# A minibinder against a Spirochaetota S24/S26 peptidase domain

The binder covers a largely hydrophobic face of a peptidase S24/S26A/S26B/S26C domain-containing protein from Spirochaetota. This surface comprises a sheet, an exposed strand edge and a short helix. The 84-residue binder pairs its third strand with that edge and lays its first and third helices alongside. All structures and outcomes here are computed, not measured.

Target: MEKETGFPSPAQGYEAKGIDLNELLIKNPAAMYFMEMASREMLMKGVFPESLLLVDRSRPPRPGALVVIRHCGEFLCREMRLRDRSVVFTNGEDEIVPEPDTEVFGTVSAVIRRL

Starting binder: MSSAKELLEELIDLAIEKYKDDPEIKKLLEEFKKNGISYVAYEDGFPQPKGKENVEVYFEFKGIEPSKKKKIVAILLEIIKELQ

Computed backbone of the complex, before any changes:
Amino acid sequence: MEKETGFPSPAQGYEAKGIDLNELLIKNPAAMYFMEMASREMLMKGVFPESLLLVDRSRPPRPGALVVIRHCGEFLCREMRLRDRSVVFTNGEDEIVPEPDTEVFGTVSAVIRRL
Amino acid sequence: MSSAKELLEELIDLAIEKYKDDPEIKKLLEEFKKNGISYVAYEDGFPQPKGKENVEVYFEFKGIEPSKKKKIVAILLEIIKELQ
């Protein structure tokens, strides 16, 4: 594939991480949402405030995935982990144990930020 | 304007440049940038974030027909892949 004219260097002003983006090209784009990370709670996981999150609601998350959850009426970004055959959601400092109203809204497929 | 909104607009601008020789796609992306992005800090057909430490902002494809939304998102995902 030849170098595309007019594109800036990928490293020049952007960081995109947390994804195998090859899997995104064939997914259901109608299930994709663009969200902003509004808090500092995920700094230990390298997710910075004002980052652009791509959130995929079409796929169940796997352990180790970054997810957006609805928990106690709030949307939170967390890492999903397995613990003793159950799921917990962590920011690297604390763990959230799901309650009956806890819902995985979607999997974070990309985190983009300006450098 | 939020940094995440600026990032989305910049992704759209990269897509417009990539497709500058395709008038139909270029027009679609330009219309989306102008009319189809809304900043939604609260409920707009979507569960409202409740707390300032949360994921508080999402962008809605306002007034965008589902088939056009699908095409726009596919193009933006293509651009994001190329940033890696």

Each step makes replacements in the parent, the best binder so far.

## Step 1: S2A+L8V+V73R

Binder S2 hydrogen-bonds to target E36, L8 rests on target F34, and V73 meets target P29 and M32. The variant is predicted to bind far more weakly and is dropped. No reliable pose emerges. Arginine may suit the nonpolar patch poorly, but its effect is not isolated.

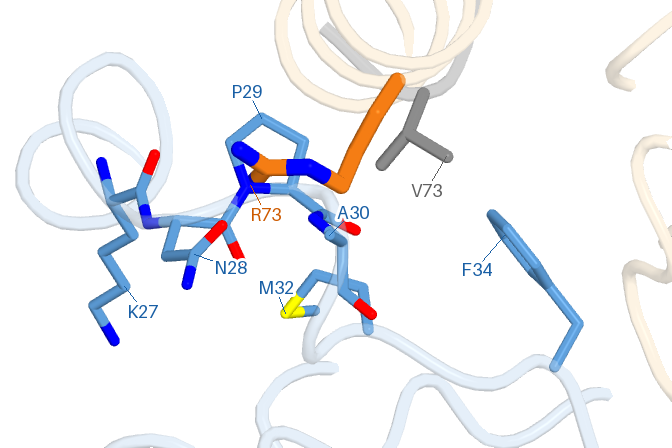
V73R is overlaid on the parent's pose near target P29, M32 and F34, with the old side chain gray, the new one orange and the target blue. Each close-up shows one of several predicted models, with close polar atoms joined by dashes; only those that persist from model to model count as bonds in the text.

## Step 2: E56L+Y58F

On the binder's third strand, E56 grazes target E36 and A38, while Y58 lies against target M35. Computed binding goes up, making this the parent. L56 reaches target M35, M37, V68, F75 and L76, and F58 sits among target Y33, M35, F75 and F105. Shedding a charge and a hydroxyl probably lets the pair settle into this greasy surface.

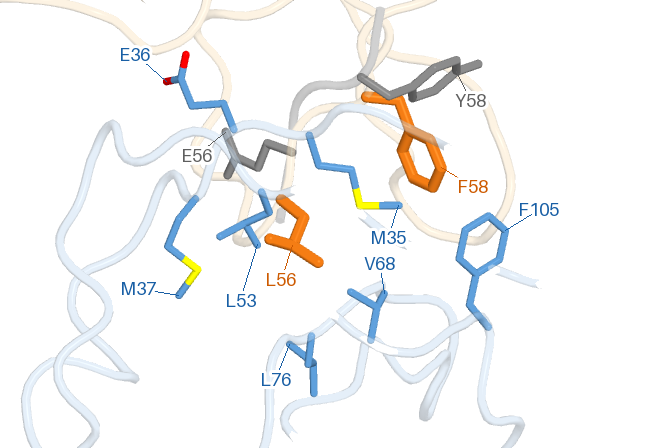
E56L+Y58F is shown with target M35, M37, V68, L76 and F105.

## Step 3: S2Q+L11W+N54T

Binder S2, L11 and N54 only brush target E50, L52 and A38, respectively. The replacements are predicted to diminish binding sharply, so the parent stays. The model finds no dependable pose. Tryptophan could crowd the first helix, though the old contacts explain little.

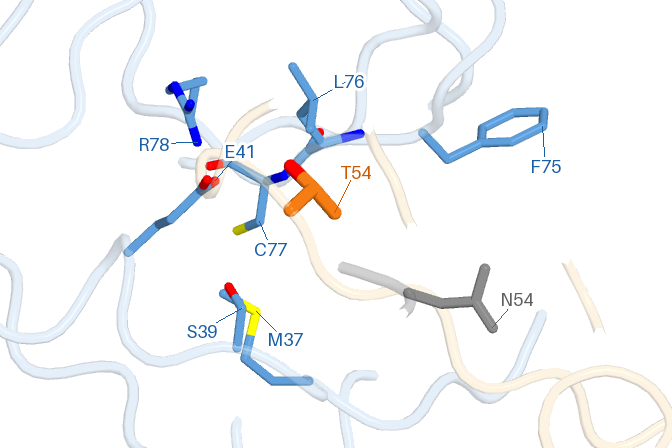
N54T is overlaid on the parent's pose near target S39, E41 and L76.

## Step 4: A4P+L14A+K81R

Binder A4 touches target E36 and L52, L14 touches target P10, and K81, on the third helix, touches target L21. This variant is expected to be a much weaker binder and is discarded. Its placement is uncertain. Proline lacks an amide hydrogen and may disturb the backbone at position 4, but the other replacements could contribute.

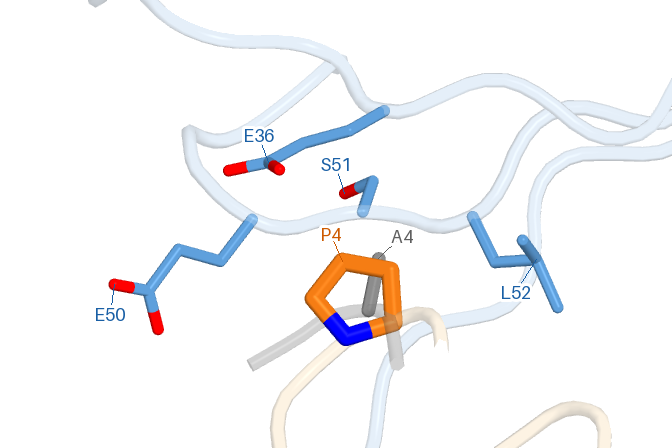
A4P is shown with target E36, E50 and L52.

## Step 5: L14M

Binder L14, on the first helix, leans on target P10. With methionine, the design is predicted to bind more tightly and becomes the parent. M14 now lies against target Y14, perhaps because an unbranched, flexible chain adapts better to the ring.

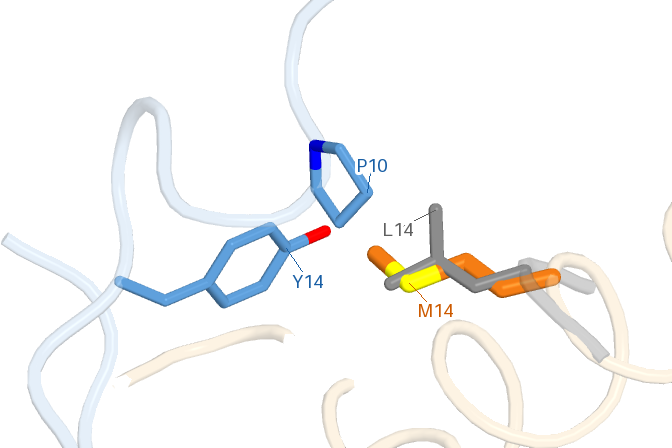
L14M is shown with target P10 and Y14.

## Step 6: L7Q

Binder L7 nestles among target Y14, L52, I112, R113 and R114. Computed binding goes down steeply, and leucine is retained. Q7 hydrogen-bonds to the backbone of target E50, R113 and R114, but keeps its packing only with R113. Binder E10 and M14 also lose interactions with target Y14. The new polar bonds apparently cannot repay the lost hydrophobic burial.

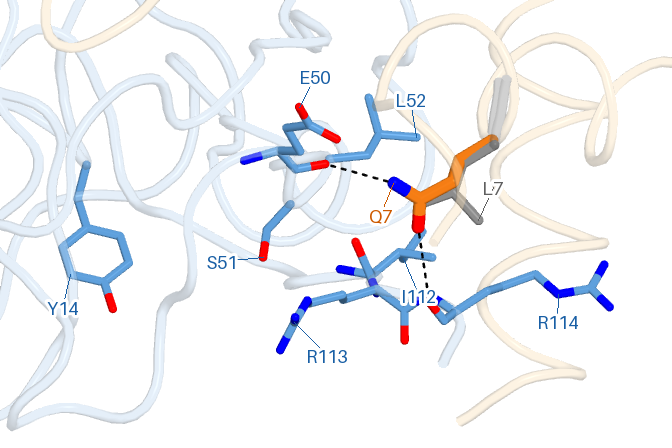
L7Q is shown with target Y14, E50, L52 and I112 to R114.

## Step 7: F61I+A74S

Binder F61, on the third strand, meets target F34, while A74 skims target L25 and P29. The pair is predicted to bind more weakly and is set aside. S74 remains peripheral, and I61 has no lasting target contact. Losing the ring against target F34 is the likelier cause.

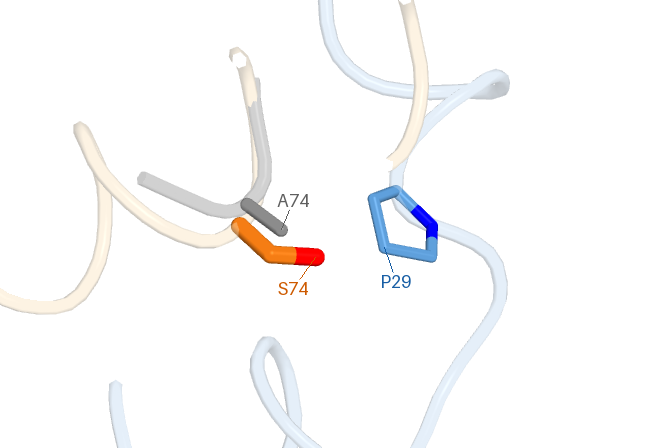
A74S is shown with target P29.

## Step 8: V55K

Binder V55, in the loop before the third strand, makes backbone hydrogen bonds with target A38 and S39 and touches S39 and L76. Lysine is predicted to boost binding and is carried forward. K55 keeps the A38 bond and forms salt bridges with target E41 and E74. It probably works by reaching the acids while its hydrocarbon stem still covers target L76.

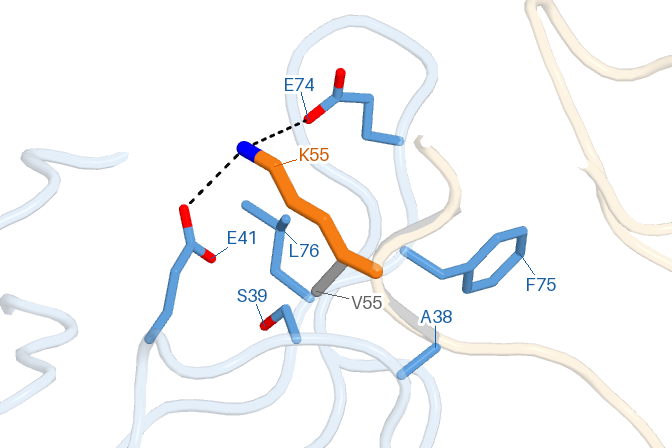
V55K is shown with target A38, E41, E74 and L76.

## Step 9: E10D+N54D+L77I

Binder E10 bonds with target Y14 and R114, N54 grazes target A38, and L77 contacts target L24, L25, M32 and L54. Computed binding is essentially unchanged, so the parent stands. D10 preserves the hydrogen bond and salt bridge, D54 stays marginal, and I77 meets target L21 and L54. Similar chemistry seems tolerated, although opposing effects could cancel.

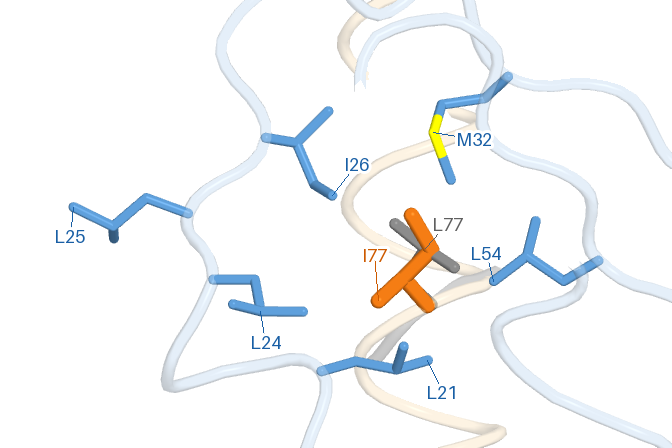
L77I is shown with target L21, L24, L25, M32 and L54.

## Step 10: S2L+L77I+E78T

Binder S2 lightly touches target E50 and R114, L77 occupies the patch around target L25 and L54, and E78 has no persistent contact. The result is expected to be a stronger binder, and all three replacements are kept. L2 lies along target R114, I77 contacts target L25 and L54, and T78 brushes L25. Binder A4 gains packing and a backbone hydrogen bond with target E50. A better-seated N-terminus may help, but credit cannot be divided.

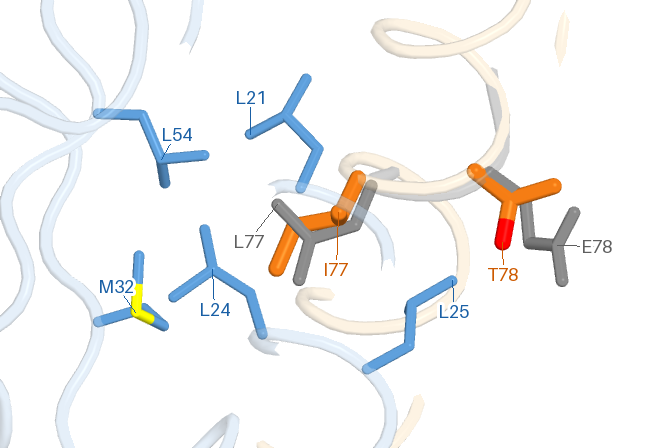
L77I+E78T is shown with target L24, L25, M32 and L54.

## Step 11: K55T

Binder K55 pairs with target E41 and E74 and rests on target S39 and L76. The threonine variant is predicted to bind more weakly, so lysine stays. T55 gains a hydrogen bond to the backbone of target F75 but loses both salt bridges, supporting the inference that charge matters here.

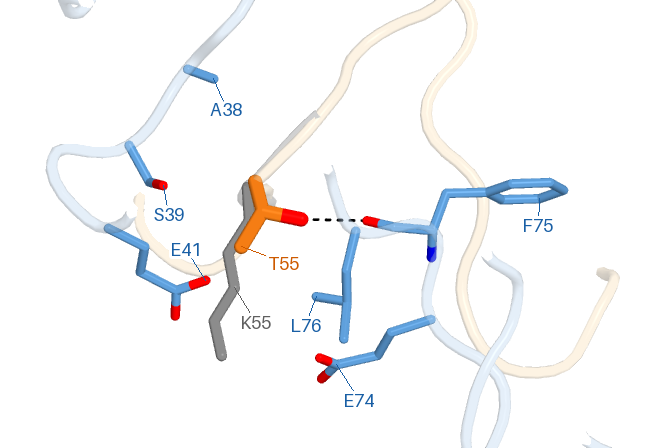
K55T is shown with target E41, E74, F75 and L76.

## Step 12: M1W+F61I+L83Y

Binder M1 skims target R114, F61 touches target F34, and L83, late in the third helix, covers target A11 and Y14. Computed binding goes down a long way, and the parent is unchanged. W1 reaches target R113 and L115, Y83 turns to target R114, and I61 again lacks a stable contact. Binder A4 loses target E50, and binder L7 loses target Y14. The added rings may unseat the first helix.

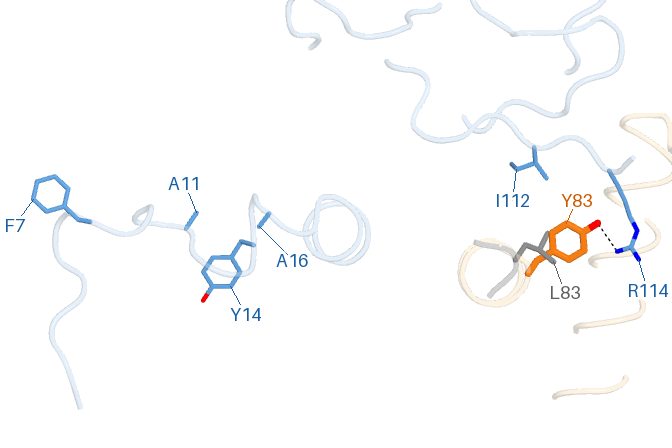
L83Y is shown with target A11, Y14 and R114.

## Step 13: L8I+F58L+L83I

Binder L8 contacts target F34 and L52, F58 contacts target Y33, M35, F75 and F105, and L83 contacts target A11 and Y14. These replacements are predicted to diminish binding greatly and are not kept. I8 loses target F34, L58 loses target F75 and F105, and I83 trades target A11 for P8. All remain hydrophobic, which suggests that shape and reach matter too.

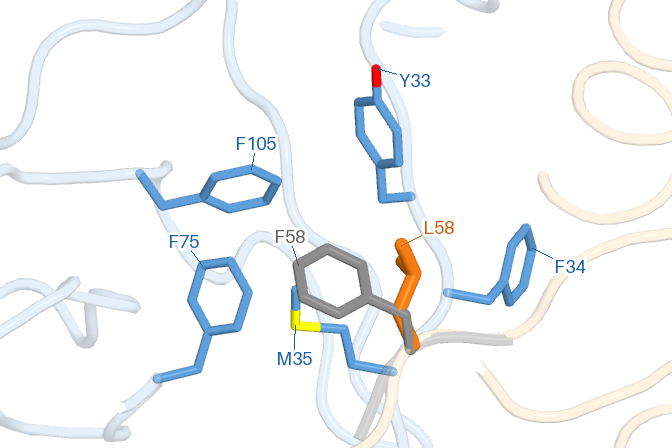
F58L is shown with target Y33, M35, F75 and F105.

## Step 14: K55T+L56E

Binder K55 bridges target E41 and E74, while L56 sits among target M37, V68, F75, L76 and C77. The variant is expected to be a far weaker binder and is dropped. T55 only grazes target F75. E56 hydrogen-bonds to target S39 and F75 but packs against L76 alone. The loss exceeds that of K55T by itself, implying that a carboxylate suits this nonpolar site poorly.

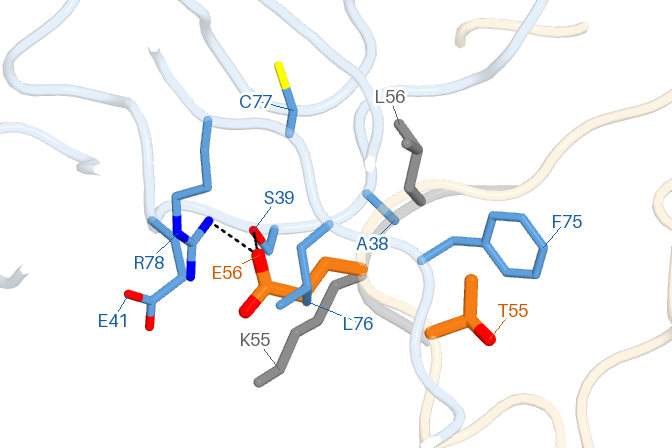
K55T+L56E is shown with target S39, E41, F75 and L76.

## Step 15: Y39N+E43R+K50R

On the binder's first strand, Y39 touches and hydrogen-bonds to target E36, and E43 brushes target G73. Binder K50, in a loop, forms a salt bridge with E36. This combination is predicted to bind more tightly and becomes the parent. R50 keeps the bridge, R43 stays peripheral, and N39 has no consistent contact. The contacts do not explain the gain, though added positive charge may complement nearby target acids.

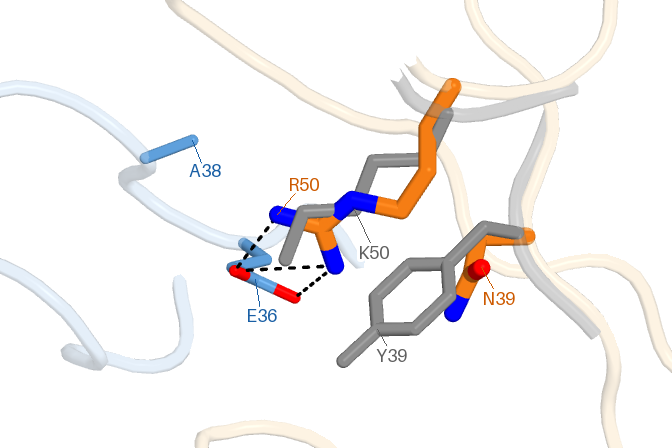
Y39N+K50R is shown with target E36 and A38.

## Step 16: A4L+L8A+F58W

Binder A4 fits against target E36 and E50, L8 against target F34 and L52, and F58 among target Y33, M35, F75 and F105. Computed binding goes down heavily, and the parent remains. No trustworthy pose results. Crowding at positions 4 and 58 and a cavity at 8 are all plausible causes.

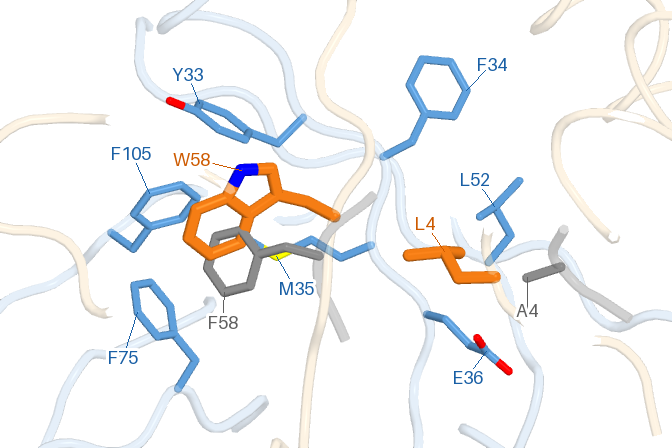
A4L+F58W is shown with target F34, E36, L52, F75 and F105.

## The final design

The best design comes from step 15 and carries S2L+L14M+Y39N+E43R+K50R+V55K+L56+Y58F+L77I+E78T, with L56 replacing the original glutamate. It is predicted to bind far more tightly than the start, with a confidently modelled interface.

Final binder: MLSAKELLEELIDMAIEKYKDDPEIKKLLEEFKKNGISNVAYRDGFPQPRGKENKLVFFEFKGIEPSKKKKIVAILITIIKELQ

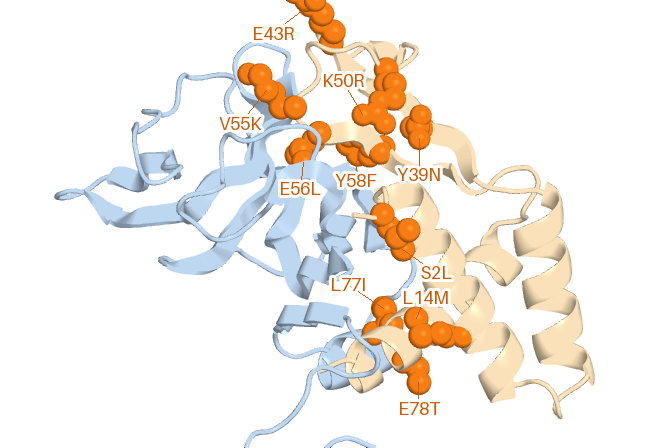
The final complex shows the target in pale blue, the binder in pale orange and side chains that differ from the start as orange spheres.

## What this target wants

The predictions favor a binder strand paired with the backbone of target F34, E36 and A38, flanked by hydrophobic side chains. Leucine at binder 56 and phenylalanine at 58 cover the surface around target F75, while binder L8, F59 and F61 gather around target F34. On the helices, they favor leucine at 7, methionine at 14 and aliphatic residues at 73, 77, 80 and 83.

Charge is favored at the rim: lysine at binder 55 for target E41 and E74, a basic residue at 50 for target E36, and an acid at 10 for target R114.

The clearest things to avoid are glutamine at binder 7, glutamate at 56 and loss of the charge at 55. Evidence from combined replacements also cautions against proline or bulk at 4, reshaping 8, 58 or 83, and removing the ring at 61.